A lysine near the end of the target chain stood out in this site: amid largely nonpolar neighbours, it offered both a positive charge to pair with and a long hydrocarbon stem to lie against. The target was a DUF4168 domain-containing protein from Croceibacterium mercuriale, and the binder was a helical minibinder of 93 residues. Every structure and outcome I describe was predicted by computation, and none was measured.

The target had this sequence: MRRRNYILIGLAMIASASTVSAGQDSSDRLLQAARTIGSMIGLSPEGLDLWAGHSVENSSYDRYTRSTEIDRAIGEQLALENPDRGILVELAAEQVAEAERLERLEQEQLIDIAFRLSEADRRTLGRYMVRSADESRRKAGAVLQALP

The binder started as: NVRETAQELVRRAREVMRTQGPDAAPEAVFLFLLDLAASGISPREFREVLEIAEQDLIENSGDPDVRVIYVFVVKAGAIVSYALAEHARRRGL

A model of the two together, with the target as the first chain:
């Protein structure tokens, strides 16, 4: 199961392929979204500026080019009259490896911003993440109770 | 039917975001997905709903609120998907 941290996902939400070409508009939208998330965390005004700036700064890297290229290669192979199963297995393995690389990058970026924040804002971020994990566990339990 | 469900998730989340703000939207998204999971939907169909909704949010990410909703959908989807997998495991499925 793919683990997701919506804080990290917010930072990694740099682009669908459909929005990457927007340039300045994409940066402004990411900045606004990042500020919304930072406000929900409870960061100080100074922390919000650092958080939002970090999100925009890291959004300019094409982190998903490799994954997108692999997806396209899989689609091209499947569209062939006689697709090669061995090629598809290899591409699937490459996609898994790329997903792991992207997750490591996201964790490194979270750690990087956490240590650029003031001690107070870093602690606020940490407490938010603990509450978020506890809330996620509680919500998963509620789903289990609701299932027949 | 999965496409209509995904469209309704996105519409509901955008409405809550517009009328009640970002603090209310995570719960609204979670409750929608909880109800969907409890409806007897197959895990495959549940995943399809999430994929369609996520793609819709990506394609419409010109609105900053949509980018924030994407985060909420991904998180709630992971929680509910984990619980569905755990439920199946406990039942030996």
């Amino acid at each position: 199961m793919r683990r997701r941290n919506y804080i990290l996902i917010g930072l990694a939400m740099i682009a669908s392929a459909s929005t990457v070409s927007a340039g300045q508009d994409s940066s402004d939208r990411l900045l606004q979204a990042a500020r919304t998330i930072g406000s929900m965390i409870g960061l100080s005004p100074e922390g919000l500026d650092l958080w939002a700036g970090h999100s925009v700064e890291n959004s300019s890297y094409d982190r998903y080019t490799r994954s997108t290229e692999i997806d396209r290669a899989i689609g091209e192979q499947l569209a062939l009259e006689n697709p090669d199963r061995g090629i598809l297995v290899e591409l699937a393995a490459e996609q898994v490896a790329e997903a792991e690389r992207l997750e490591r990058l996201e964790q490194e970026q979270l750690i990087d911003i956490a240590f650029r924040l003031s001690e107070a804002d870093r602690r606020t971020l940490g407490r938010y993440m603990v509450r978020s994990a506890d809330e996620s566990r509680r919500k998963a339990g509620a789903v289990l109770q609701a299932l027949p | 039917n999965v496409r209509e469900t995904a469209q309704e998730l996105v519409r509901r989340a955008r409405e809550v975001m517009r009328t009640q703000g970002p603090d209310a939207a995570p719960e609204a998204v979670f409750l929608f997905l909880l109800d969907l999971a409890a409806s007897g939907i197959s895990p495959r169909e549940f995943r399809e709903v999430l994929e369609i909704a996520e793609q819709d949010l990506i394609e419409n990410s010109g609105d900053p609120d949509v980018r924030v909703i994407y985060v909420f959908v991904v998180k709630a989807g992971a929680i509910v998907s984990y619980a569905l997998a755990e439920h199946a495991r406990r039942r030996g499925l």

That lysine, target Lys139, met Glu27 and Phe30 of the binder's second helix. Most other contacts came from the binder's long fourth helix, which ran from target Arg29 at one end to target Leu147 and Pro148 at the other. Each trial was made on the best design so far, which I will call the working design, and compared with it.

The first trial tested Lys75Arg, and the predicted verdict was strongly detrimental. Midway along the fourth helix, the binder's lysine had rested against target Tyr6 and made a hydrogen bond to target Ser132. With arginine, the binder could not be placed reliably. The charge was unchanged, so the longer reach and broader tip may have been the difficulty.

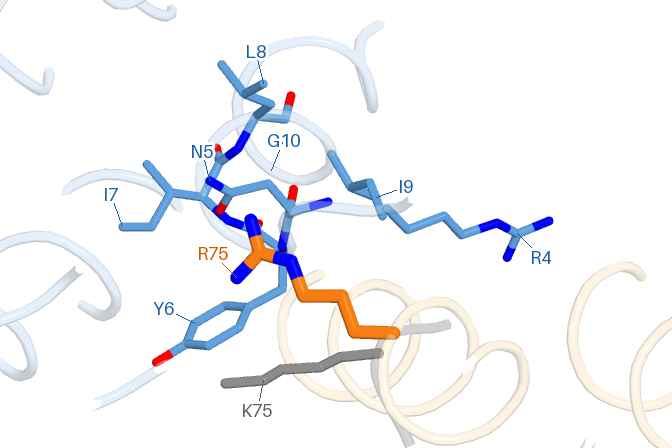
Lys75Arg is shown with the old side chain in gray, the new one in orange, and target residues, including Tyr6, Ile7 and Gly10, in blue. These views use one predicted model apiece and draw its polar contacts as dashes; the discussion ignores those that don't recur across predictions.

For predicted binding to the target, Pro22Trp was very harmful. This proline, in the binder's second helix, had sat against target Thr36, and the variant gave no dependable bound structure. A bulky indole may have been a poor substitute for a compact ring that also restrained the backbone.

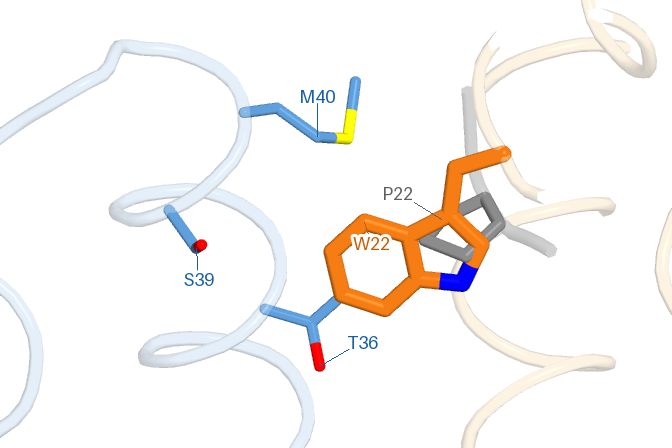
Pro22Trp is shown beside target Thr36, Ser39 and Met40.

The Pro64Lys/Phe72Trp variant was set against the working design, and its computed binding was far inferior. In the fourth helix, binder Pro64 had touched target Arg29 and Gln32, while binder Phe72 had met target Met40. The new contacts were uncertain. Lysine might have been repelled by the arginine, or tryptophan might have crowded the methionine, but the trial could not separate the two.

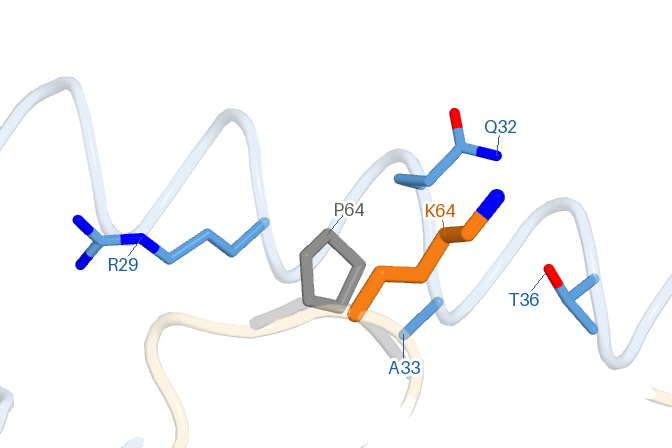
Pro64Lys is shown with target Arg29, Gln32, Ala33 and Thr36.

With Leu84Glu on the binder, predicted binding went sharply down. Late in the fourth helix, the leucine had made a hydrophobic contact with target Leu147, and its replacement left no convincing complex. Burying a carboxylate against a leucine would strip away its water without supplying a partner, which probably explained the loss.

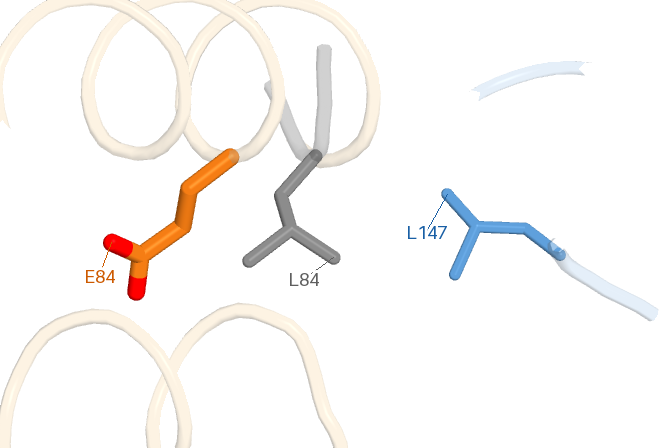
Leu84Glu is shown next to target Leu147.

Next came Arg91Tyr, and the computed verdict was strongly detrimental. The arginine, at the end of the binder's fourth helix, had only grazed target Pro148, yet the tyrosine variant had no well-defined position on the target. So slight a contact did not explain so large an effect.

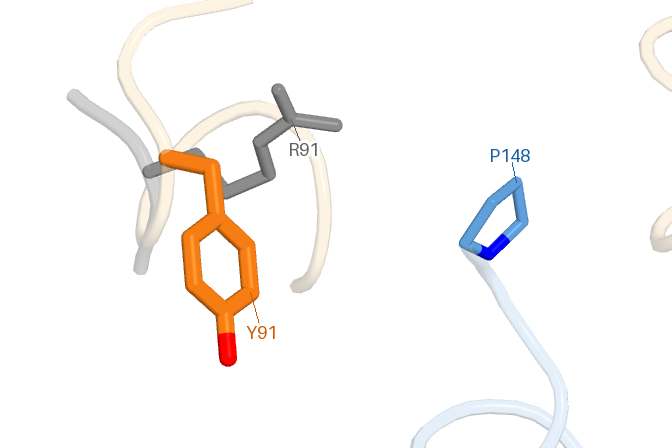
Arg91Tyr is shown near target Pro148.

For modelled binding, Val68Leu was very harmful. The binder's valine, early in the fourth helix, had nestled against target Ala33 and Thr36. Leucine kept the hydrophobic character, but the docking became unreliable. I take that as a sign of a close fit, with little room for a longer side chain branched in a different place.

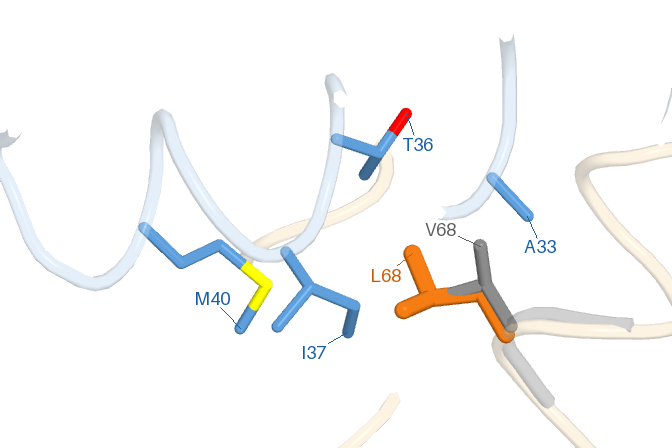
Val68Leu is shown among target Ala33, Thr36, Ile37 and Met40.

When Val71Asn was compared with the working design, its predicted binding was far inferior. One turn further along the same helix, this valine had lain over target Gly10. Glycine has no side chain and lets a nonpolar group come very close. The variant's contacts could not be trusted, but a polar amide would plausibly have lacked hydrogen-bond partners there.

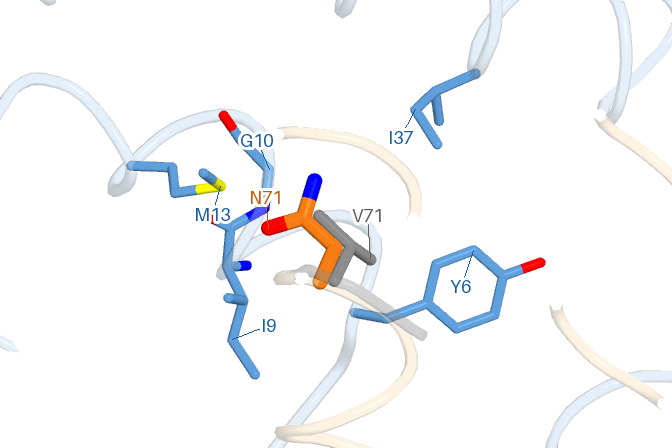
Val71Asn is shown with target Tyr6, Gly10, Met13 and Ile37.

Pro22Ser on the binder sent expected binding steeply down. Where the proline had leaned on target Thr36, there was now no clear bound arrangement. A small polar residue had fared as a large aromatic one did, so bulk alone could not account for both. The proline's own shape or backbone stiffness probably mattered.

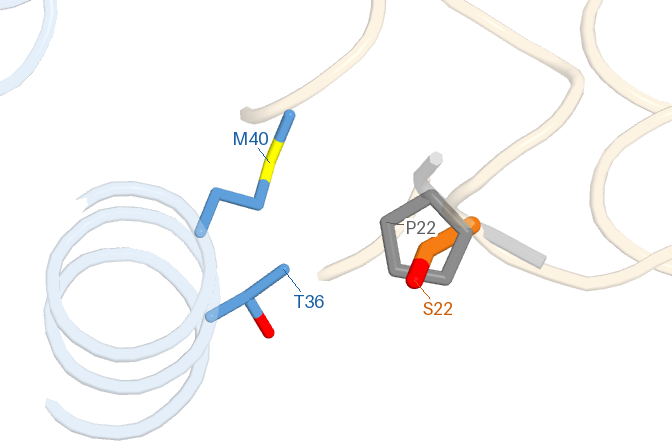
Pro22Ser is shown beside target Thr36 and Met40.

On Val74His, the predicted verdict was strongly detrimental. This fourth-helix valine had made a nonpolar contact with target Ile9, and with histidine the binder's placement was left in doubt. The larger, more polar imidazole may have been a poor match for that aliphatic surface.

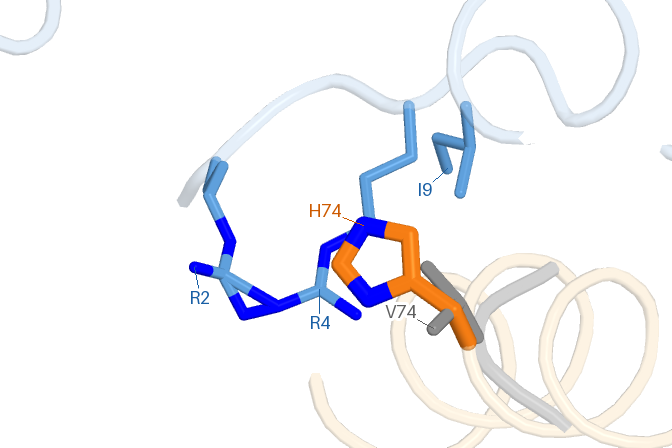
Val74His is shown with target Arg2, Arg4 and Ile9.

For predicted binding, Val80Thr was beneficial. Both side chains reached from the fourth helix to target Val143, and elsewhere binder Leu34 gained a contact with target Ala142. Threonine has nearly the shape of valine, with a hydroxyl in place of a methyl, so it may have preserved the fit while letting the helices settle differently. The contacts showed no particular job for the hydroxyl. Val80Thr entered the working design.

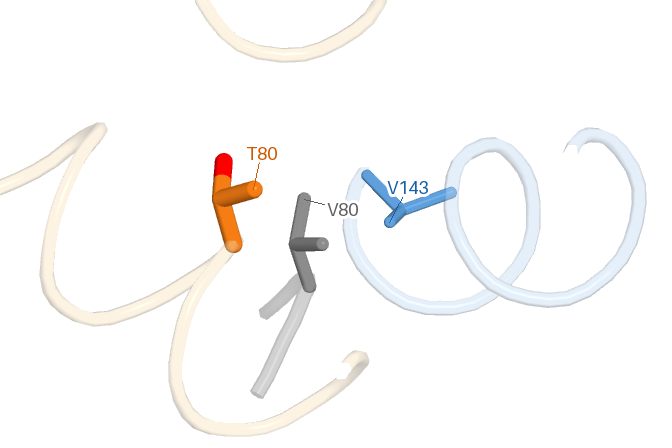
Val80Thr is shown against target Val143.

The Glu27Tyr/Glu86Asp variant was set against this new working design, and its modelled binding was far inferior. Binder Glu27 had formed a salt bridge with target Lys139, and binder Glu86, in the fourth helix, had lain along target Leu144. No credible complex emerged. Tyrosine lacked the charge for the bridge and aspartate had a shorter reach, so either mutation or both could have been responsible.

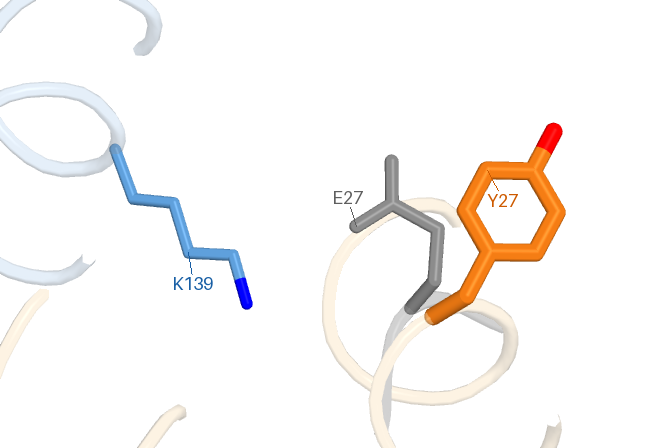
Glu27Tyr is shown beside target Lys139.

With Pro26Ala/Leu34Tyr on the binder, predicted binding went up. Both positions lay in the second helix. The proline had just brushed target Met40, and the alanine made no consistent contact. The tyrosine covered target Ala142, Val143 and Ala146, as the leucine had in the working design. Meanwhile, binder His87 picked up target Leu144, and binder Thr80 eased away from target Val143.

A broad aromatic ring may have suited that patch of small nonpolar side chains, but neither mutation was tried alone, so the credit belonged to the pair. Both were carried forward.

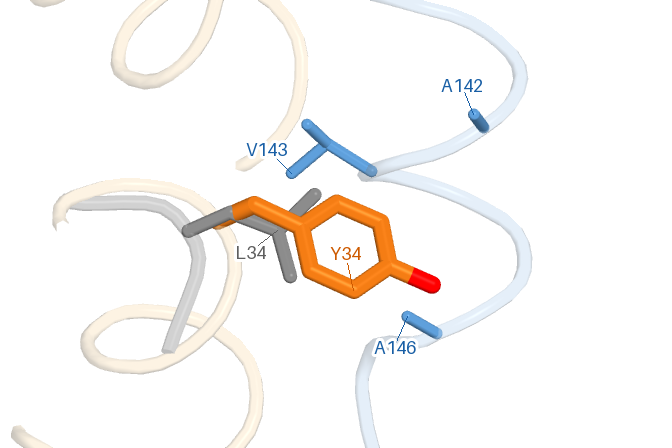
Leu34Tyr is shown over target Ala142, Val143 and Ala146.

Then came Thr80Asp/Ala83Asp, and the computed verdict was strongly detrimental. In the binder's fourth helix, Thr80 had been in light contact with target Val143, while Ala83 had been tucked among target Ala140, Val143 and Leu144. The variant had no settled binding mode. Negative charges facing that nonpolar surface were a likely cause, though the share of each was unknown.

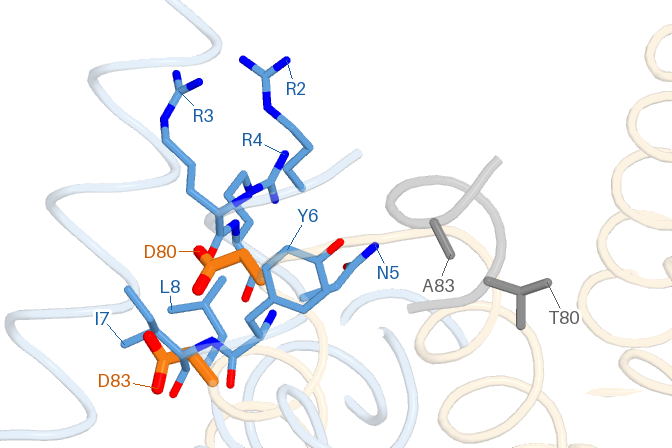
Thr80Asp/Ala83Asp is shown with target residues Arg2 through Leu8.

For expected binding to the target, Leu84Ala was very harmful. The binder's leucine had still been resting on target Leu147, and trimming it to a methyl left the complex uncertain. Alanine is nonpolar and at home in a helix. Taken with the glutamate result, this suggested that the position needed enough hydrophobic bulk to reach its partner.

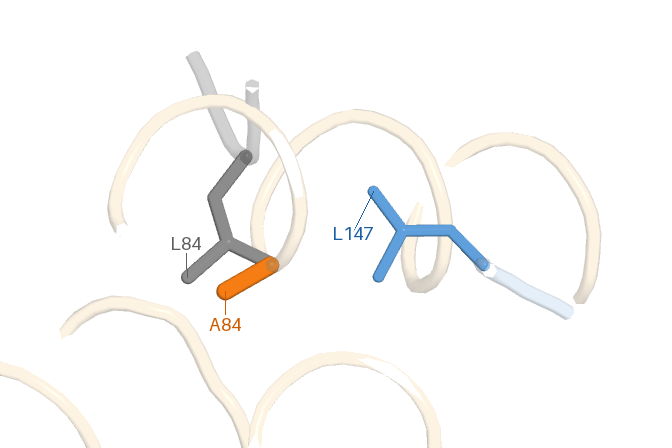
Leu84Ala is shown next to target Leu147.

When Arg67Ile was set against the working design, its predicted binding was superior. Near the start of the fourth helix, the arginine had touched target Ser18, Arg29 and Ala33. Isoleucine kept the latter two and exchanged the serine for target Ile14, which binder Ile58 and Ser61 now reached as well. In the binder's adjoining loop, the backbone hydrogen bond to target Arg29 passed from Gly62 to Ser61.

My reading is that the mutation removed a positive charge from beside a target arginine and helped a hydrophobic cluster close around target Ile14. It joined the working design.

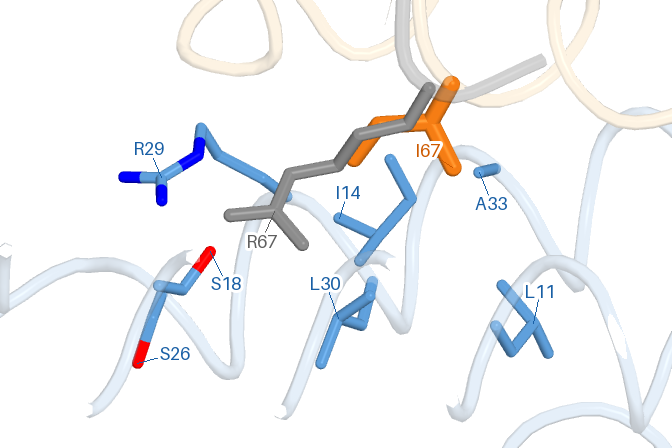
Arg67Ile is shown among target residues including Ile14, Ser18, Arg29 and Ala33.

Tyr82Phe on the binder left computed binding about flat. Either ring extended from the fourth helix to target Met1, which suggested that the hydroxyl added little to the contact. The working design kept its tyrosine.

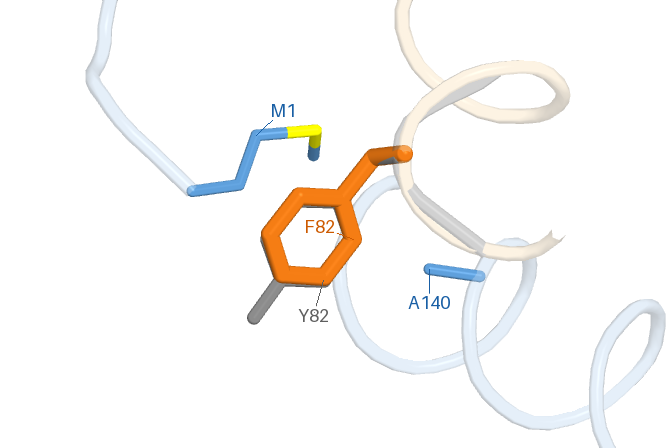
Tyr82Phe is shown with target Met1 and Ala140.

For Asp23Ala, the predicted verdict was inconsequential. In the binder's second helix, aspartate and alanine alike only skimmed target Met40, so the position probably lay too near the rim for its charge to matter. Binder Val68 gained a contact with target Ile37, to no evident advantage, and the aspartate stayed.

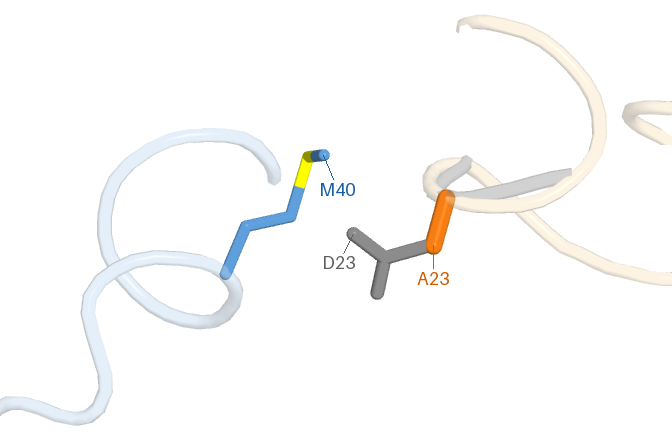
Asp23Ala is shown near target Met40.

The best design overall therefore carried Pro26Ala/Leu34Tyr/Arg67Ile/Val80Thr. Its predicted binding ranked far above that of the start, and its interface was modelled with confidence.

Its sequence was: NVRETAQELVRRAREVMRTQGPDAAAEAVFLFLYDLAASGISPREFREVLEIAEQDLIENSGDPDVIVIYVFVVKAGAITSYALAEHARRRGL

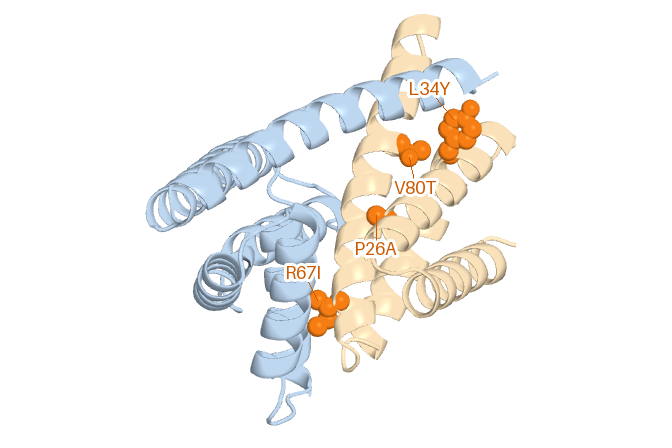
The whole final complex is shown with the target in pale blue, the binder in pale orange, and the side chains of Pro26Ala/Leu34Tyr/Arg67Ile/Val80Thr as orange spheres.

So what did this target want from a binder? The predictions favored a long helix with closely fitted, mostly nonpolar side chains. That meant binder Ile67 against target Ile14 and Ala33, compact valines at binder positions 68, 71 and 74, and a full-sized Leu84 reaching target Leu147. Among the polar residues, they preferred lysine to arginine at binder position 75, beside target Tyr6 and Ser132, and threonine to valine at position 80. In the second helix, they favored Pro22 against target Thr36.

Other preferences rested on paired mutations and were less certain. Binder Tyr34, over the patch around target Val143, was favored together with Ala26. The predictions also supported keeping binder Glu27 for its salt bridge to target Lys139, a small Ala83 against the target's nonpolar helix face, and binder Pro64, Phe72 and Glu86. There was some freedom at binder position 82, where either aromatic ring served, and at position 23, which accepted alanine.

What the predictions disfavored was charge or a larger polar group facing the target's hydrophobic patches, extra bulk where the fit seemed close, and trimming a side chain that reached a nonpolar partner. They also disfavored tyrosine in place of binder Arg91, for reasons the contacts left open. Since even Lys75Arg and Val68Leu were costly in predicted binding, the favored side chain had to match its place in shape as well as in chemistry.